Biochemist: The target is an IS110 family transposase from Enterobacterales, possibly just one domain of it: MLPEGPGGRKKTKVLSNGPDVARQLLEWLAVRKVALSELQVILEPTGTYHEHLAYGLHEKGLRVVVASPVRVRSFATGMGILTKNDHVDAHVLALYGALRQPEAWVPPPPAIRELKALLKRRDALREDLQREQNRLEKLHVTRFSTRVEASVTKMIAALDAELLSVQQQIDDH

The starting binder is a nanobody: QVQLVESGGGLVQAGGSLRLSCAASGFTVRRYIMYWYRQAPGKEREWVAAIGPLGGYAEYADSVKGRFTISRDNAKNTVYLQMNSLKPEDTAVYYCYVRKKNTYWGQGTQVTVSA

Predicted starting complex, target first:
């Protein structure tokens, strides 16, 4: 249950967890007929899905806030809210959004987003390449099959070429 | 210290042949997949060919299949690229390449194919 924003001209909706958050928000908006200009969505930076959700909500014209964990904790402490653990709950996020009115999140430039995606792709290719190289080394020790060795070598060559291509795109960025 | 030194480039007429050499030092080519790449002016560096460490596998880019042959001489620690039926589109700097812990490139050898 997420609280409505207190008293101001903007409402605050807190998003805290999980893959169902987008669906819950859409269902909530459909029922209430709320003007988008009156909404503020506060996201916790969980690292799993928050960026995708933040971009999607921003593209729909919603005011999005990605809450700083440090600032929210400082806010909770200043309000005399004592927690038994480090978890920031939805009530604390809602109070933070309503009372502090933090600045809206602005999406990073498209170039920065693309660079981050390229770096993630490079890391994935490096991991795949290492796994195949380990398989080739094992085949050399056991001398088991020239057909399997050819298959592994072909895959290594393809991964290496793709890794070089992605690295060039990173270097050119 | 790993070094790769390409040689054998030059000017040749379309339909001609060249053989490129890549002399390696600081490691044994026998244990590694060895590669040829090329880069035409204003274009990205592109893969041309690869040869597996035990000599049972060679792979080629579609644009050079049937015309180019990669080989190695482990005794000389050298990799070759035999280029036949050359076309103006094969004009590029050709690089020898290996991945160990790090990546290593030669300085390249210019191949120019005139019409």

Where do they meet?

Structural biologist: On a largely helical surface, where all three CDRs and some framework residues touch the target between Leu129 and Leu164. Numbering is sequential along each chain, not an antibody scheme, and every residue we mention above 115 is the target's; the rest are the binder's. The structures and effects on binding are presumably reasonable guesses from a prediction model, not measurements.

Biochemist: Each mutant is compared with the incumbent, the best design so far. What does glycine in place of Arg99 do?

Structural biologist: It brings a large predicted loss. This CDR3 arginine lies against Leu129 and forms a salt bridge with Asp160. Glycine can supply neither contact, and no reliable pose emerges.

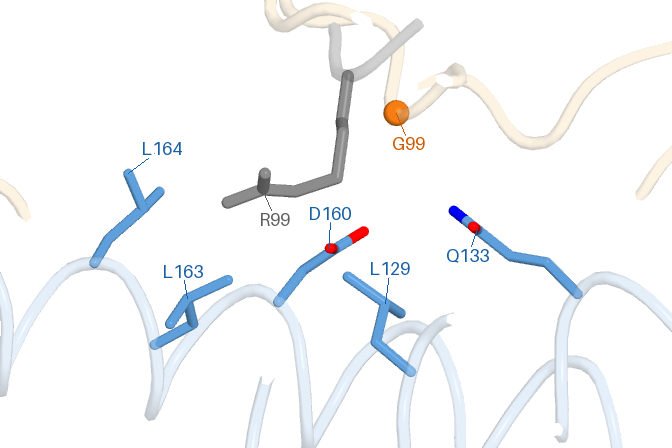
Glycine in place of Arg99 near Leu129 and Asp160, with the old side chain gray, the new orange and target residues blue. These views use one predicted model apiece and draw its polar contacts as dashes; the text follows the consensus of the predictions, so the two can differ.

Biochemist: And isoleucine in place of Arg99?

Structural biologist: Also a far poorer predicted binder, again with an uncertain pose. Hydrophobic bulk apparently cannot replace arginine's reach and positive charge.

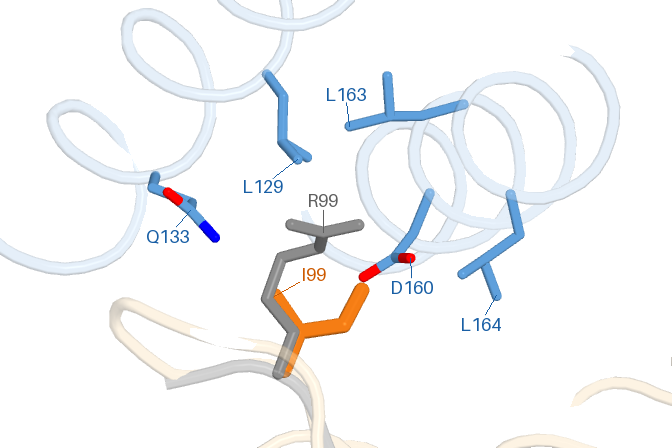
Isoleucine in place of Arg99, laid onto the earlier pose, near Leu129 and Asp160.

Biochemist: What about aspartate in place of Tyr97?

Structural biologist: That is expected to hurt badly. Tyr97, also in CDR3, hydrogen-bonds to Asp160 and rests against it and Leu164. The mutant has no dependable pose, but removing the ring and putting a negative charge near Asp160 could both contribute.

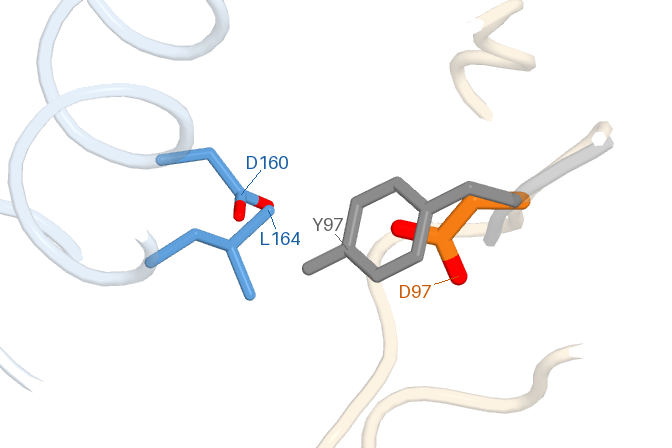
Aspartate in place of Tyr97, laid onto the earlier pose, near Asp160 and Leu164.

Biochemist: Asparagine in place of Tyr97?

Structural biologist: A predicted loss, though a smaller one, and the pose remains unsettled. Asparagine is neutral, so charge repulsion seems unlikely to be the whole problem.

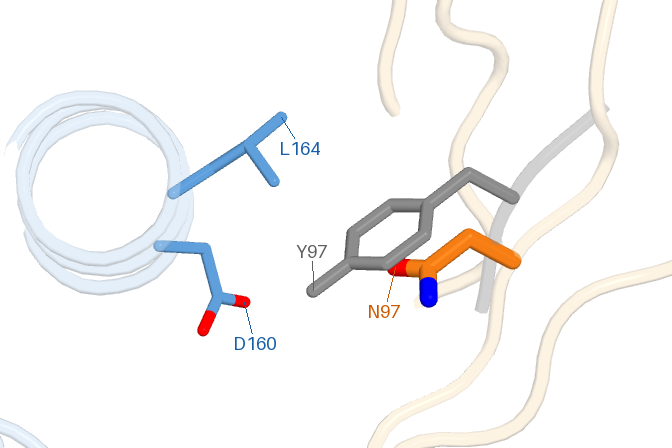
Asparagine in place of Tyr97, near Asp160 and Leu164.

Biochemist: In CDR2, how does arginine in place of Leu54 fare?

Structural biologist: It is a better predicted binder and becomes the incumbent. Leucine touches His140 and Glu149, whereas arginine lies against Phe144 in a target loop. Its long side chain may suit that aromatic ring, though this is only an inference.

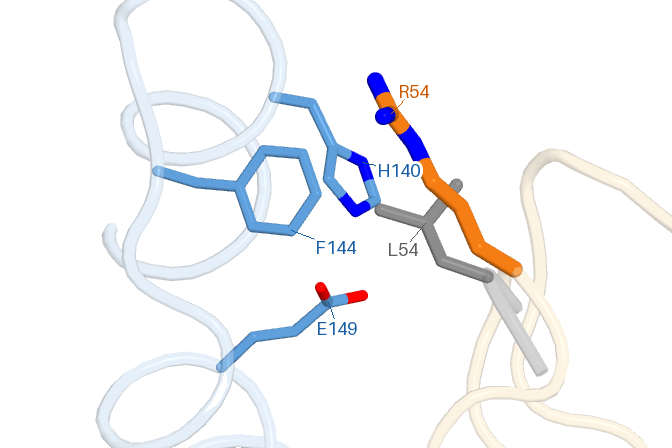
Arginine in place of Leu54, with His140, Phe144 and Glu149.

Biochemist: Histidine in place of Tyr57?

Structural biologist: The prediction is about level, so tyrosine stays. This CDR2 residue covers Ala150, Thr153 and Lys154, while the smaller histidine keeps only Ala150. The extra coverage seems to matter little.

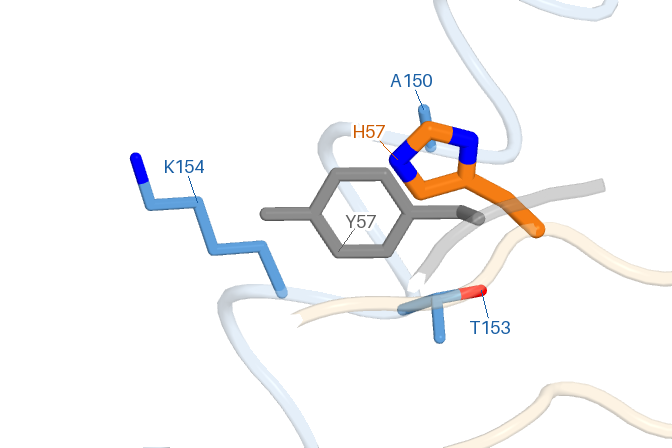
Histidine in place of Tyr57, with Ala150, Thr153 and Lys154.

Biochemist: Alanine in place of Gly52?

Structural biologist: That is expected to help, and it joins Arg54 in the incumbent. Glycine only grazes Thr153, while alanine sits against both Thr153 and Glu149. The methyl group probably fills a small gap between CDR2 and the helix.

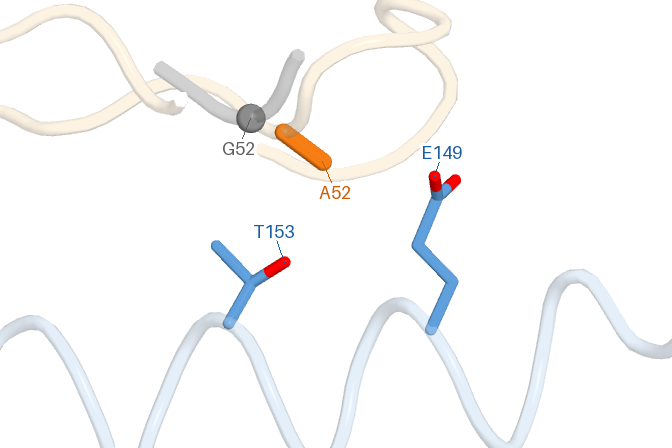
Alanine in place of Gly52, with Glu149 and Thr153.

Biochemist: What happens with aspartate in place of Glu59?

Structural biologist: Predicted binding hardly moves, and glutamate is retained. It rests against Lys154 from CDR2, and the shorter aspartate only just reaches that lysine. With the charge preserved, close contact appears dispensable.

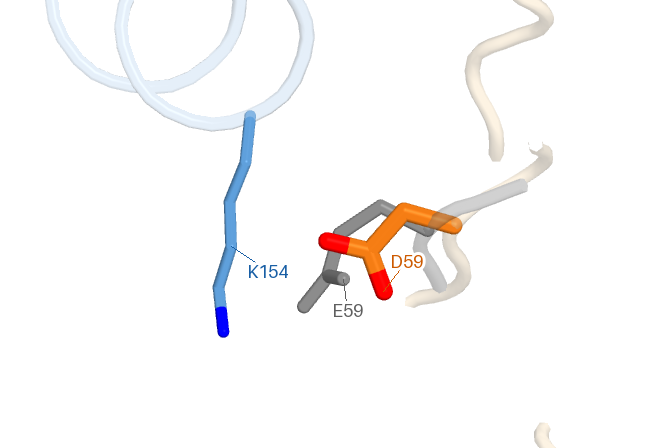
Aspartate in place of Glu59, beside Lys154.

Biochemist: Threonine in place of Pro53?

Structural biologist: A poorer predicted binder. Proline nestles against Leu136 and His140, and threonine trades that packing for a hydrogen bond to His140. Elsewhere, Tyr35 gains Asp160 and Arg54 gains His140, but Ile33 loses Leu136 and Tyr57 loses Lys154. Proline's rigid ring may hold CDR2 in a useful shape.

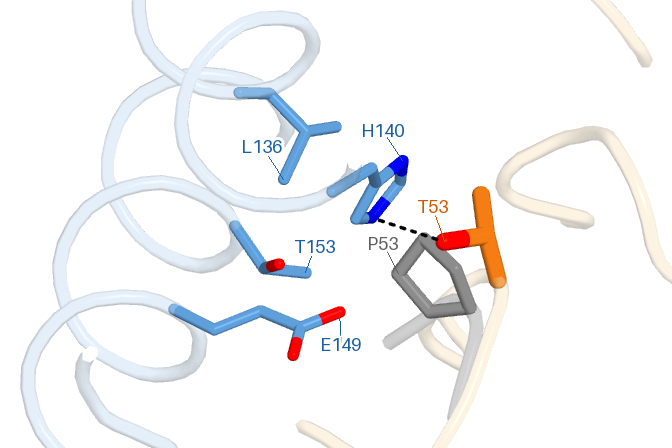
Threonine in place of Pro53, with Leu136 and His140.

Biochemist: Back in CDR3, what about serine in place of Tyr97?

Structural biologist: It is expected to hurt. Serine, presumably too short, makes no lasting contact with Asp160, Leu164 or anything else on the target. Tyr35 now hydrogen-bonds to Asp160 and Glu44 touches Gln168, without making up the difference.

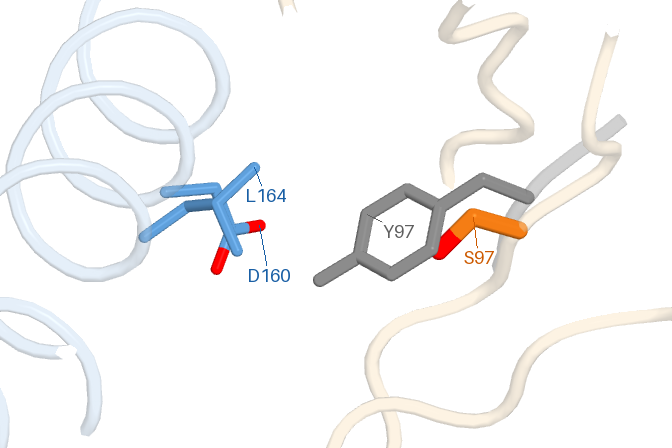
Serine in place of Tyr97, near Asp160 and Leu164.

Biochemist: Isoleucine in place of Tyr97?

Structural biologist: The predicted loss is large. Although hydrophobic, isoleucine finds no stable contact, even with Leu164. Tyr35 again bonds to Asp160 and Tyr37 to the backbone of Ala161, while Tyr57 leaves Lys154. New hydrogen bonds nearby do not seem to substitute for the tyrosine.

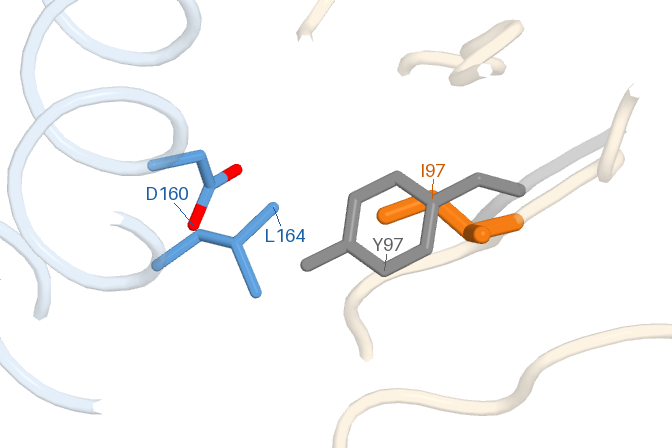
Isoleucine in place of Tyr97, near Asp160 and Leu164.

Biochemist: And arginine in place of Tyr97?

Structural biologist: A much poorer predicted binder. Arginine forms a salt bridge with Asp160, and the Tyr35 bond and Glu44 contact seen with serine return, but this position no longer touches Leu164. Together, the substitutions suggest that tyrosine's value lies in serving the acid and the leucine at once.

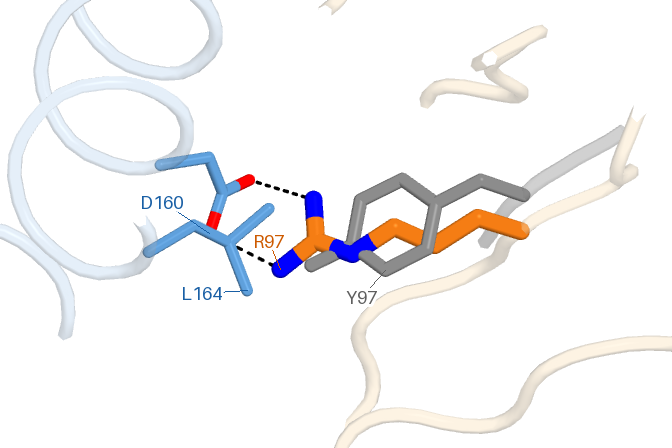
Arginine in place of Tyr97, with Asp160 and Leu164.

Biochemist: In CDR1, what does aspartate in place of Tyr35 do?

Structural biologist: It is expected to hurt severely. The tyrosine covers Ala157, and the mutant cannot be placed with confidence. Aspartate probably leaves that small nonpolar patch uncovered while bringing a like charge toward Asp160.

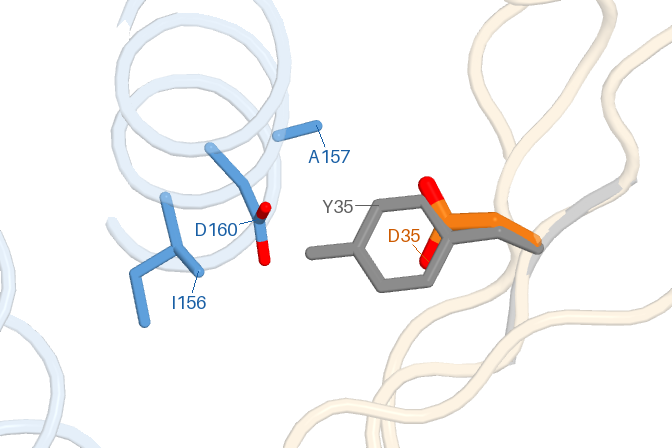
Aspartate in place of Tyr35, laid onto the earlier pose, near Ile156, Ala157 and Asp160.

Biochemist: Asparagine in place of Pro53?

Structural biologist: That gives a large predicted loss. Asparagine merely brushes Leu136 and His140, Ile33 loses Thr153, and Tyr57 loses Lys154. Tyr35, Arg54 and Arg99 pick up Asp160, His140 and Leu163, respectively, to no avail. As with threonine, a polar side chain seems a poor exchange for proline's shape.

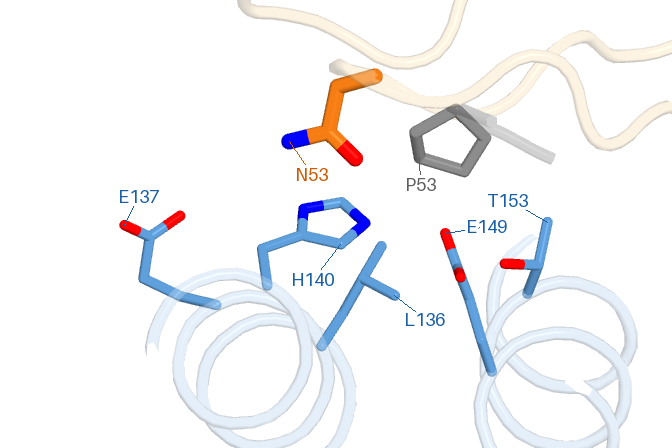
Asparagine in place of Pro53, with Leu136 and His140.

Biochemist: Serine in place of Gly55?

Structural biologist: A predicted gain, carried into the incumbent alongside Ala52 and Arg54. Glycine has no consistent contact here. Serine touches Thr146 and hydrogen-bonds to Glu149 through both its backbone and its hydroxyl. Arg54 also adds a backbone bond to Glu149 and lies against His140 and Phe144. The carboxylate plausibly anchors this CDR2 turn, outweighing Pro53's lost contact with Leu136 and Tyr57's with Lys154.

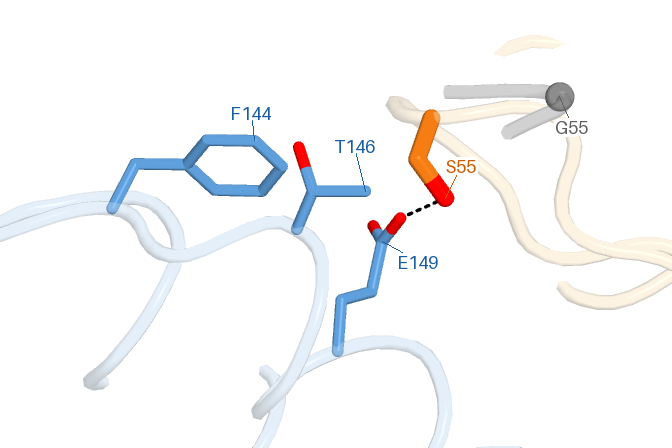
Serine in place of Gly55, with Phe144, Thr146 and Glu149.

Biochemist: Isoleucine in place of Tyr57?

Structural biologist: There is no clear predicted gain or loss, so the incumbent stands. Isoleucine keeps Ala150 and exchanges Thr153 for Thr146. An aromatic ring appears optional here.

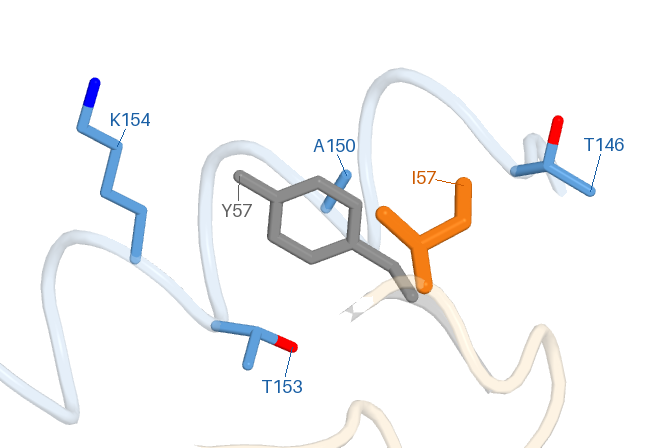
Isoleucine in place of Tyr57, with Thr146, Ala150 and Thr153.

Biochemist: Isoleucine in place of Arg54?

Structural biologist: It is expected neither to help nor to hurt, and arginine stays. Isoleucine preserves the contacts with His140 and Phe144 and the backbone bond to Glu149, so positive charge seems unnecessary in this setting. The contacts do not fully explain why arginine improves on leucine in the earlier design.

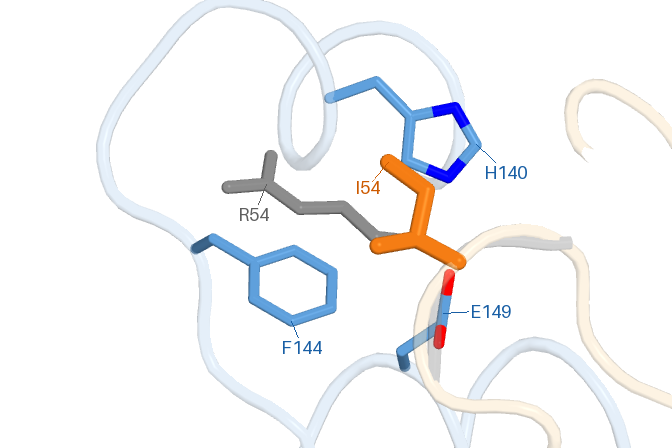
Isoleucine in place of Arg54, with His140, Phe144 and Glu149.

Biochemist: Which design is best overall?

Structural biologist: The one with three CDR2 changes: alanine in place of Gly52, arginine in place of Leu54 and serine in place of Gly55. It is a far better predicted binder than the start, although confidence in its interface is only moderate.

Its sequence is: QVQLVESGGGLVQAGGSLRLSCAASGFTVRRYIMYWYRQAPGKEREWVAAIAPRSGYAEYADSVKGRFTISRDNAKNTVYLQMNSLKPEDTAVYYCYVRKKNTYWGQGTQVTVSA

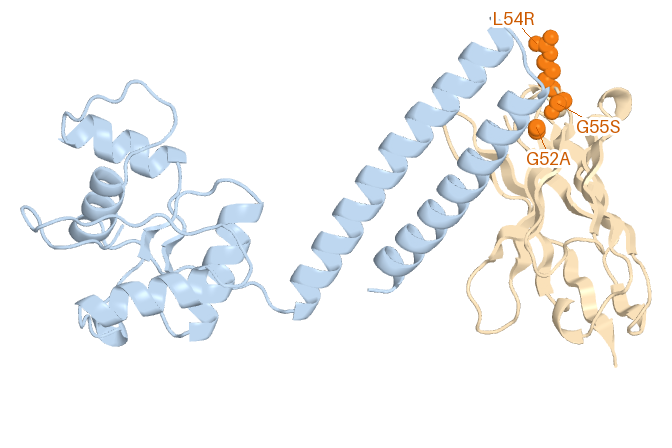
The final complex, with the target pale blue, the binder pale orange and side chains that differ from the start as orange spheres.

Biochemist: So what does this target want from a binder?

Structural biologist: Around the target's Asp160, the predictions favor a long, positive arginine at binder position 99 that also reaches Leu129, a tyrosine at 97 that bonds to the acid while covering Leu164, and Tyr35 over Ala157. Ile33, Tyr37, Trp47 and Trp105 add hydrophobic contact, though their importance is untested.

Around Glu149, they favor a small methyl at 52, proline at 53, arginine or isoleucine against His140 and Phe144 at 54, and a small hydrogen-bond donor, serine, at 55. Positions 57 and 59 tolerate the changes tried.

They argue against acidic residues near Asp160, shortening Arg99, polar replacements for Pro53, and giving up Tyr97, even for a salt bridge.